Scientist: The target is the stress response regulator gls24 homolog from Lentilactobacillus senioris: MATEATNKLEPKQVVVFDDEVLEKIAGKTASEIDGILGLQGNVFENLSSRLTTSDNPEKGVTIDLDAEQKQVIIEMAVILEYGKKADDILDRLTNKVTSAVKLMTGYQVTEVKLDVKDMLTREEWQQKNSDKSKKKSKEHD

The starting minibinder is: EEEEDFGLFASASLEAQIKQLEKNAKAVLEALEALEAARRRARAADDDDDDDDDDDDVEDFLEFLRDIYGILMDLLEDLREEASS

Co-folded model of the target and the binder:
């Protein structure tokens, strides 16, 4: 009896993750990239967020997961900071998302599709988001 | 207790996903602590590295691991609440 419970805890089987888990990883990872102001769908996605609990896809991230081959394709709709080198930002995003997914889930990202929806100055973005996130970011430096 | 969306429960159980992510988060935290301790020892020793490039790579990796740990902990909180509902 105790052996069966212990045996159940021992196997490190391949865990198949839900798409929502991968979407959260990708979205949170993107928020850490300097030069990415956010993901698509400011106002409209806020409404979706209020109407949904946790099953809806993360705003601006789409996952195509092949769990049998441990491969994933990630699509992100991003809003970039105007005045920064888009190629550099997208390259850093691709590298970090790919590494984060592989480290967290063991899945290989085979394609990252980046859809640049807009390029805004931080002032334009902040005007859309008159919020305290700026002060919190400064404190969490 | 739902009428079942035809086994949309196709991925691993939520509990199994949480347990795997907990193991991964612990591994990230242990790597963070080990790398910070190694850097602290290296900085305290007279035999500091002349080549600063390696130290920059380690710093970048530490920041990456901190980000990963934060993401994992946020994710685990969400999933744990979902499992306990």

Colleague: Every structure and binding effect here is computed, not measured.

Scientist: Is I68V/L75Y/E82F an upgrade for the binder?

Colleague: No, a large predicted downgrade, with no reliable binding position. In the baseline's second helix, Ile68 rests on target Ala100, Leu103 and Met104, Leu75 meets target Lys24 and Ile25, and Glu82 lies near target Glu20. Removing that like-charge pairing seems sensible, but the new aromatic rings may fit poorly.

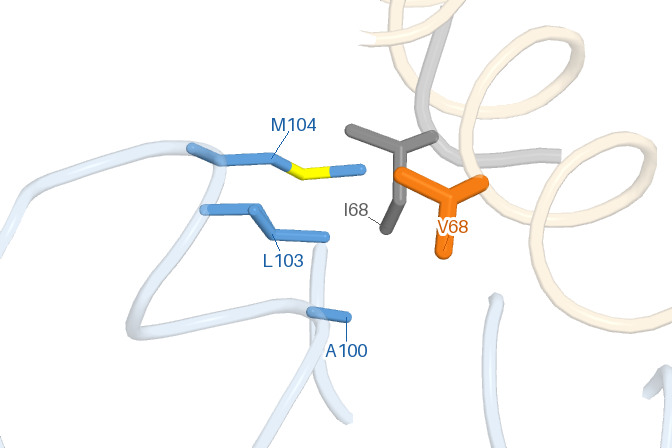
I68V beside target Ala100, Leu103 and Met104, with the old side chain gray, the new one orange and target residues blue. Dashes in these pictures mark polar contacts in a single prediction; a bond that most other predictions lack is treated as absent in the text.

Scientist: Does Q17W/N24Y weaken the hold?

Colleague: Yes, the predicted hold drops sharply, and the placement becomes uncertain. In the binder's first helix, Gln17 hydrogen-bonds to target Asp18's backbone and Asn24 to target Met104's. Bulky rings probably cannot reproduce those bonds.

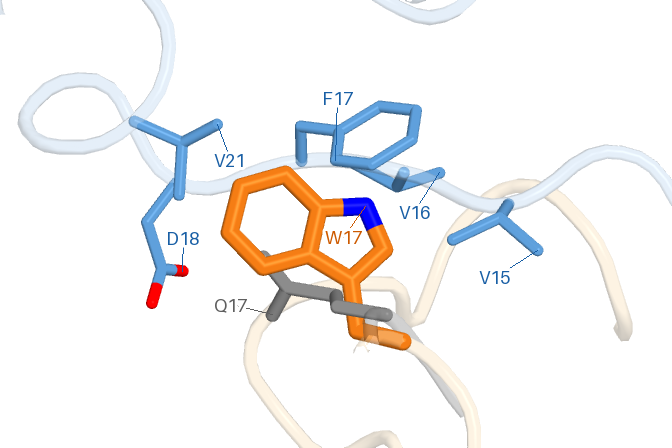
Q17W, overlaid on the baseline pose, near target Val15, Phe17 and Asp18.

Scientist: What's your verdict on I68N/L75R?

Colleague: Strongly unfavourable for predicted binding, with no dependable pose. Both mutations put polar groups where the binder covered greasy target residues, including Met104 and Ile25. Arginine may also be repelled by target Lys24.

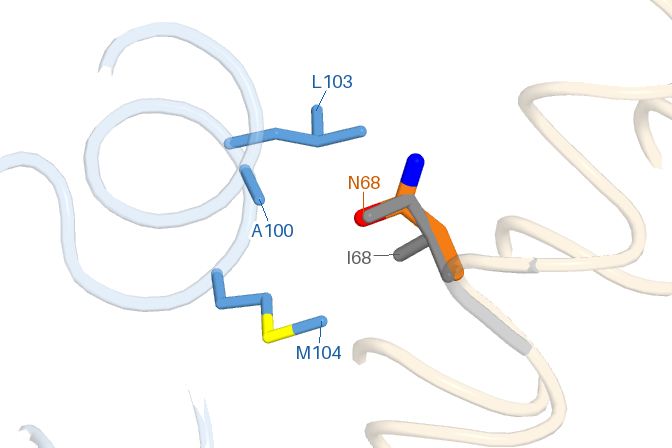
I68N, overlaid on the baseline pose, near target Ala100, Leu103 and Met104.

Scientist: Is A16G/Q17E/L75M an improvement?

Colleague: No, it is predicted to be far worse, and the binder finds no settled position. Its Ala16 only grazes target Val15, but glycine can loosen a helix. Glutamate brings negative charge beside target Asp18, and methionine reshapes the contact with target Ile25. Any of these could contribute.

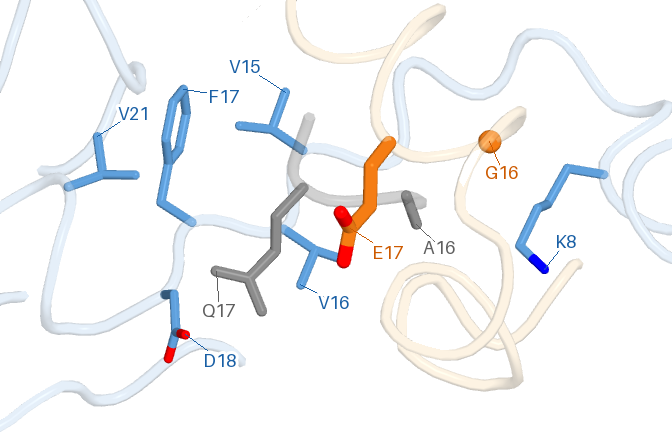
Q17E and A16G near target Val15, Phe17 and Asp18.

Scientist: Does L21Q/I68A loosen the grip?

Colleague: Yes, greatly in the prediction, leaving no trustworthy pose. Binder Leu21 lies against target Phe17, and Ile68 against the patch around target Met104. Making one polar and the other tiny probably weakens two hydrophobic contacts at once.

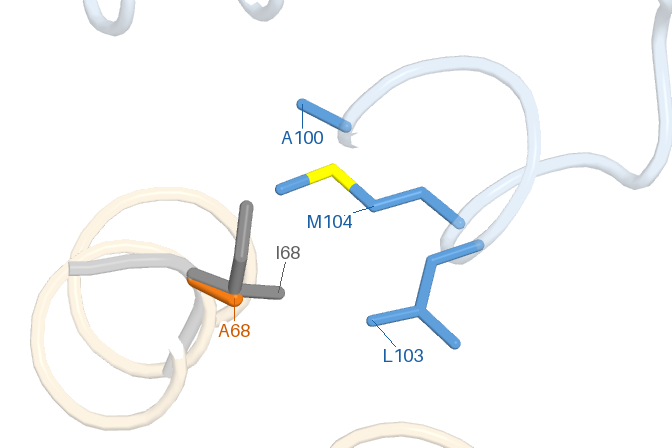
I68A, overlaid on the baseline pose, beside target Ala100, Leu103 and Met104.

Scientist: How would you judge Q17F/L21I/N24T?

Colleague: Very unfavourable; predicted binding falls and the pose is unresolved. The binder loses both amides that bonded to the target backbone. Isoleucine and threonine also branch close to the main chain, which may suit this helix less well.

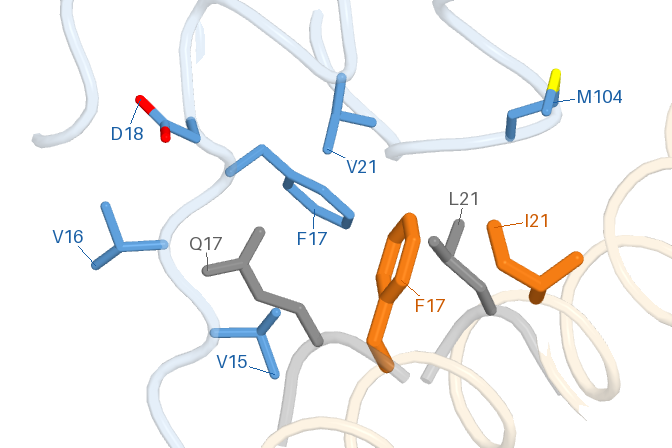
Q17F and L21I near target Phe17, Asp18 and Met104.

Scientist: Is S11G/I68V/L72M an upgrade?

Colleague: More of a predicted sidegrade, so the baseline stays. The binder loses Ser11's hydrogen bond to target Asp18. Val68 keeps isoleucine's partners, and Met72 touches target Met104 as leucine did. Valine is tolerated here, which points suspicion in the first round toward L75Y or E82F.

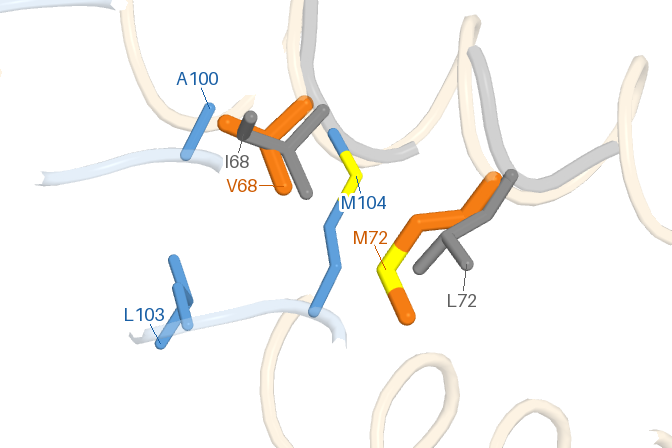
I68V and L72M beside target Ala100, Leu103 and Met104.

Scientist: Does Q20H/L21I/D74E reduce the hold?

Colleague: Yes, the modelled hold is much reduced, with no clear placement. Binder Gln20 and Leu21 both lean on target Phe17, while Asp74 forms a salt bridge with target Lys28. Glutamate keeps that charge, so altered packing around the ring is a plausible cause, though unproven.

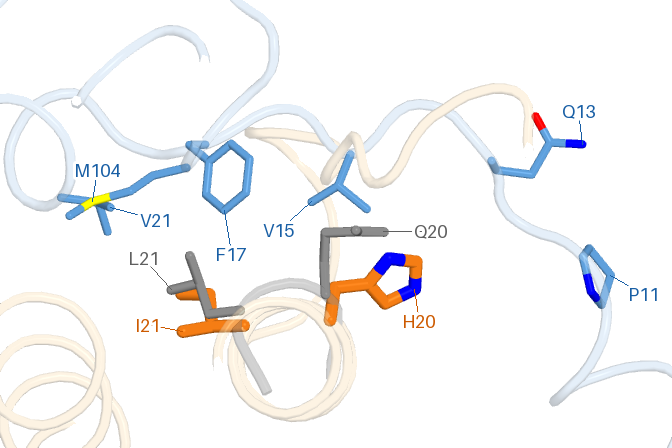
Q20H and L21I, overlaid on the baseline pose, near target Val15 and Phe17.

Scientist: What verdict does D67F/I71T get?

Colleague: Strongly favourable; predicted binding rises, and this becomes the baseline. Binder Asp67 had a salt bridge to target Lys96 but sat near the like-charged target Glu32. Phe67 sheds both interactions and lies against target Lys28, Thr29 and Glu32. The smaller Thr71 keeps target Met104 while releasing Lys28 and Thr29, perhaps making room for the ring. The credit belongs to the pair.

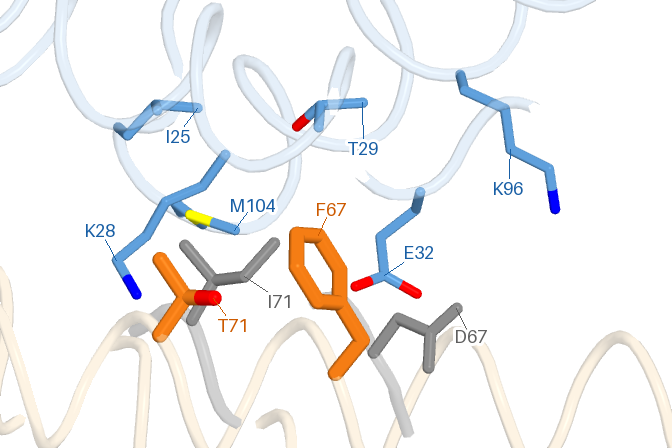
D67F and I71T among target Lys28, Thr29, Glu32, Lys96 and Met104.

Scientist: Is Q17L/F67Y a step up?

Colleague: No, a big predicted step down, without a reliable pose. Binder Gln17 now bonds to both the backbone and side chain of target Asp18, which leucine cannot do. Tyrosine's hydroxyl might also crowd the site by target Thr29. I cannot separate the two effects.

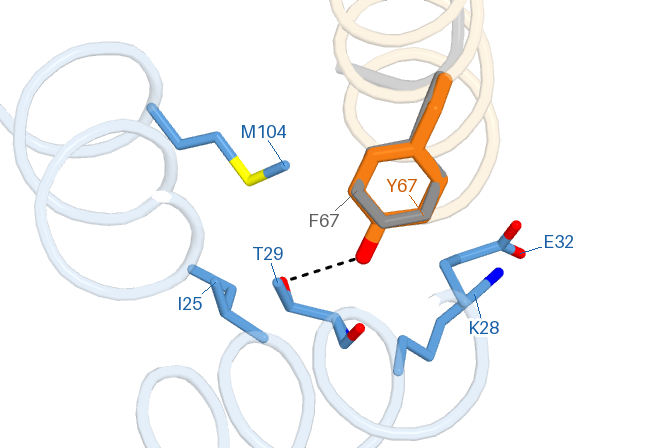
F67Y near target Lys28, Thr29 and Glu32.

Scientist: Does S13R/A31M/D74E weaken the hold?

Colleague: No, the predicted hold becomes firmer, and all three carry forward. Binder Ser13 and Ala31 had no lasting target contacts. Now Arg13 forms a salt bridge with target Asp18, and Met31 reaches target Leu103. Glu74 pairs with target Lys24 as well as Lys28. Longer side chains seem to extend the interface, though their individual shares are unknown.

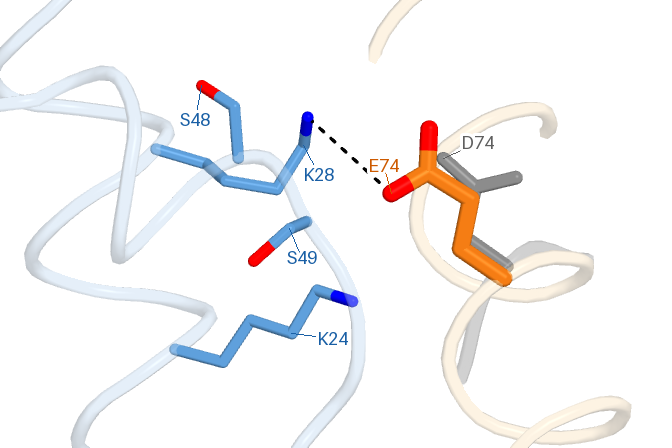
D74E near target Lys24 and Lys28.

Scientist: And your verdict on Q17M/D78E?

Colleague: Unfavourable; predicted binding goes down. Binder Met17 still touches target Phe17 but loses the hydrogen bonds to Asp18. Binder Glu78 keeps aspartate's salt bridge with target Lys24 and contact with Leu51, but leaves Arg50. Elsewhere, binder Met31, Glu74 and Leu79 lose target Leu103, Lys24 and Val21 respectively, suggesting a wider shift.

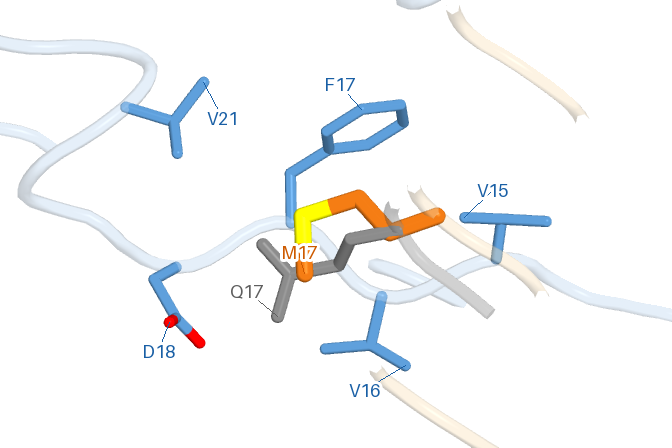
Q17M near target Phe17 and Asp18.

Scientist: Is N24Y/M31W/D78V an upgrade?

Colleague: No, a severe predicted downgrade, with the placement in doubt. Large rings replace binder Asn24 and Met31 beside target Met104 and Leu103, possibly crowding them. Valine also cannot keep binder Asp78's salt bridge to target Lys24.

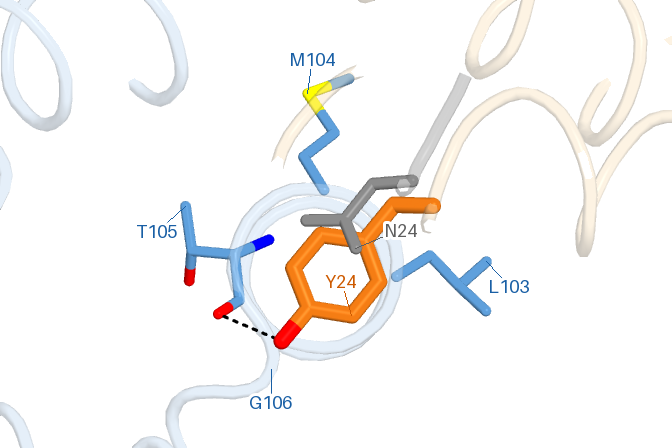
N24Y near target Leu103, Met104 and Thr105.

Scientist: Does Q17H/L65V/D78T loosen the grip?

Colleague: Yes, the computed grip is far weaker, and no convincing pose emerges. Binder Leu65 only brushes target Leu103, so I suspect the others more. Histidine may miss glutamine's bonding geometry at target Asp18, and threonine has no charge to pair with target Lys24.

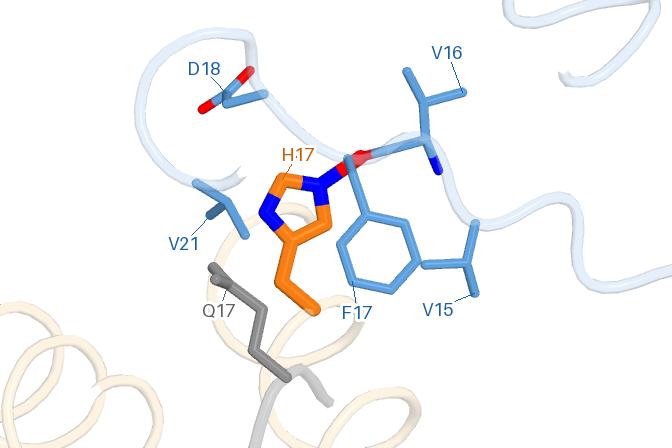
Q17H near target Phe17 and Asp18.

Scientist: How do you rate Q20L/E63R/I68V?

Colleague: Neutral; predicted binding is about flat, so the baseline stands. Binder Leu20 covers target Val15 and Phe17 as glutamine did, suggesting that packing matters more than polarity there. Binder position 63 makes no lasting target contact either way. Val68 loses target Ala100 but retains Leu103 and Met104.

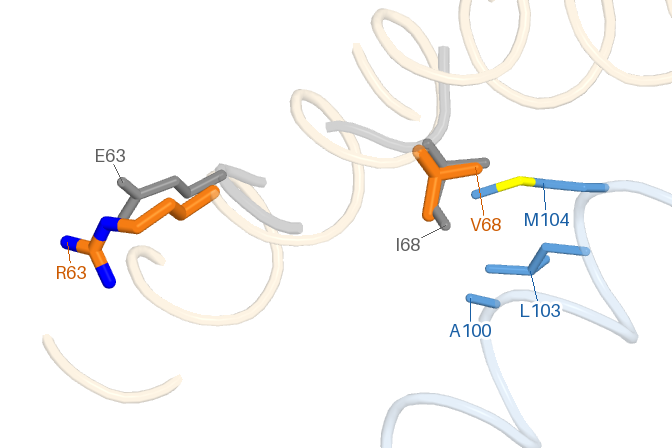
I68V and E63R, with target Ala100, Leu103 and Met104.

Scientist: Is L35A/R39A an improvement?

Colleague: No, a predicted sideways move, and it is not kept. Neither first-helix position holds a steady target contact before or after, which probably explains the tolerance. Binder Asp78 and Leu79 lose touch with target Leu51, without evident cost.

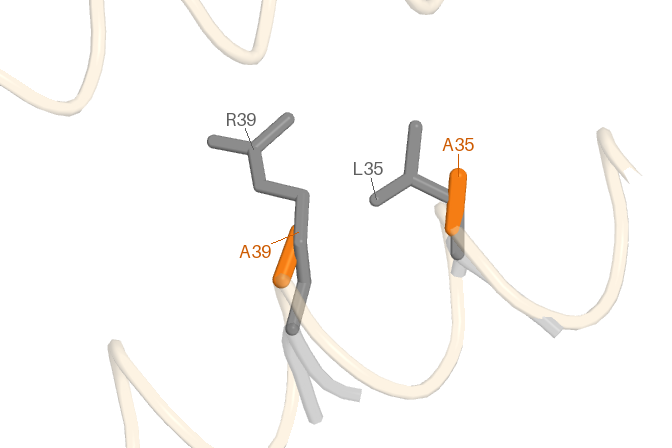
L35A and R39A, with no target residue close enough to draw.

Scientist: Does I68V/L72M reduce the hold?

Colleague: No, the predicted hold is essentially unaffected, and the baseline remains. Binder Val68 gives up target Ala100 but keeps Leu103 and Met104, and Met72 takes over leucine's contact with Met104. Binder Val28 gains target Leu103, while Glu74 loses target Lys24 and Leu79 loses target Val21. This patch seems to accept similar hydrophobic side chains.

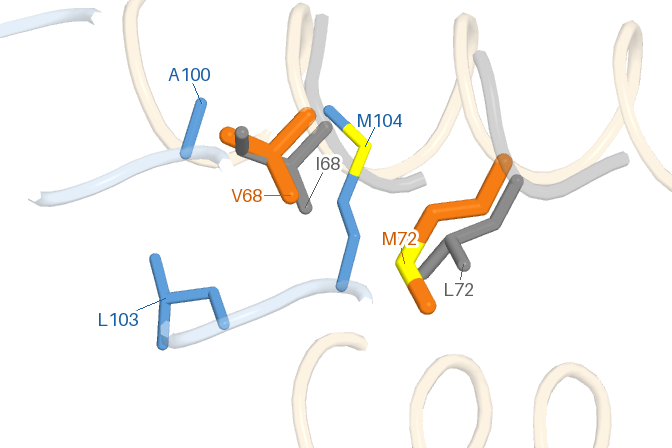
I68V and L72M against target Ala100, Leu103 and Met104.

Scientist: Which design is best overall?

Colleague: The one carrying S13R/A31M/D67F/I71T/D74E, predicted to bind far better than the start, with a confidently modelled interface: EEEEDFGLFASARLEAQIKQLEKNAKAVLEMLEALEAARRRARAADDDDDDDDDDDDVEDFLEFLRFIYGTLMELLEDLREEASS

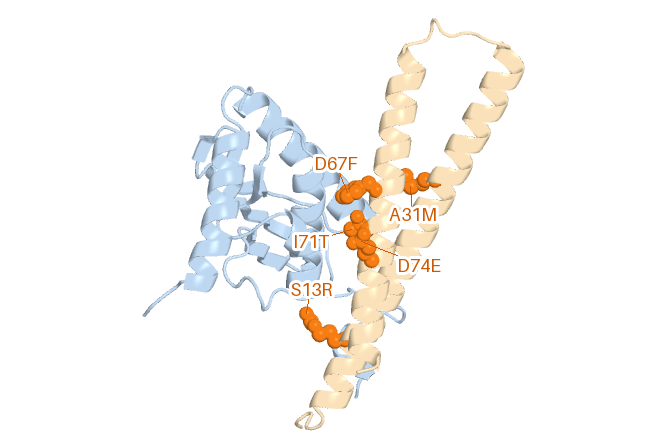
The whole final complex, with the target pale blue, the binder pale orange and side chains that differ from the start as orange spheres.

Scientist: So what does this target want from a binder?

Colleague: The predictions favor hydrophobic cover with well-placed polar partners around it. Binder Met31, Phe64, Ile68 and Leu72 cover the target stretch from Lys96 to Met104, with valine tolerated at 68 and methionine at 72. Binder Leu21 and either glutamine or leucine at 20 meet target Phe17, while Leu75 and Leu79 cover target Val21 and Leu51. Binder Phe67, paired with the small Thr71, suits the surface by target Lys28, Thr29 and Glu32.

For polar contacts, they favor binder Arg13 and Gln17 at target Asp18, and Asn24 at target Met104's backbone. Acidic binder residues at 74, 78 and 81 complement target Lys24, Lys28 and Arg50.

They argue against replacing binder Gln17, Leu21, Asn24, Leu75 or Asp78, putting a polar or tiny residue at 68, or leaving an acid near target Glu32. Every round changes several residues, so these cautions rest on combinations of mutations.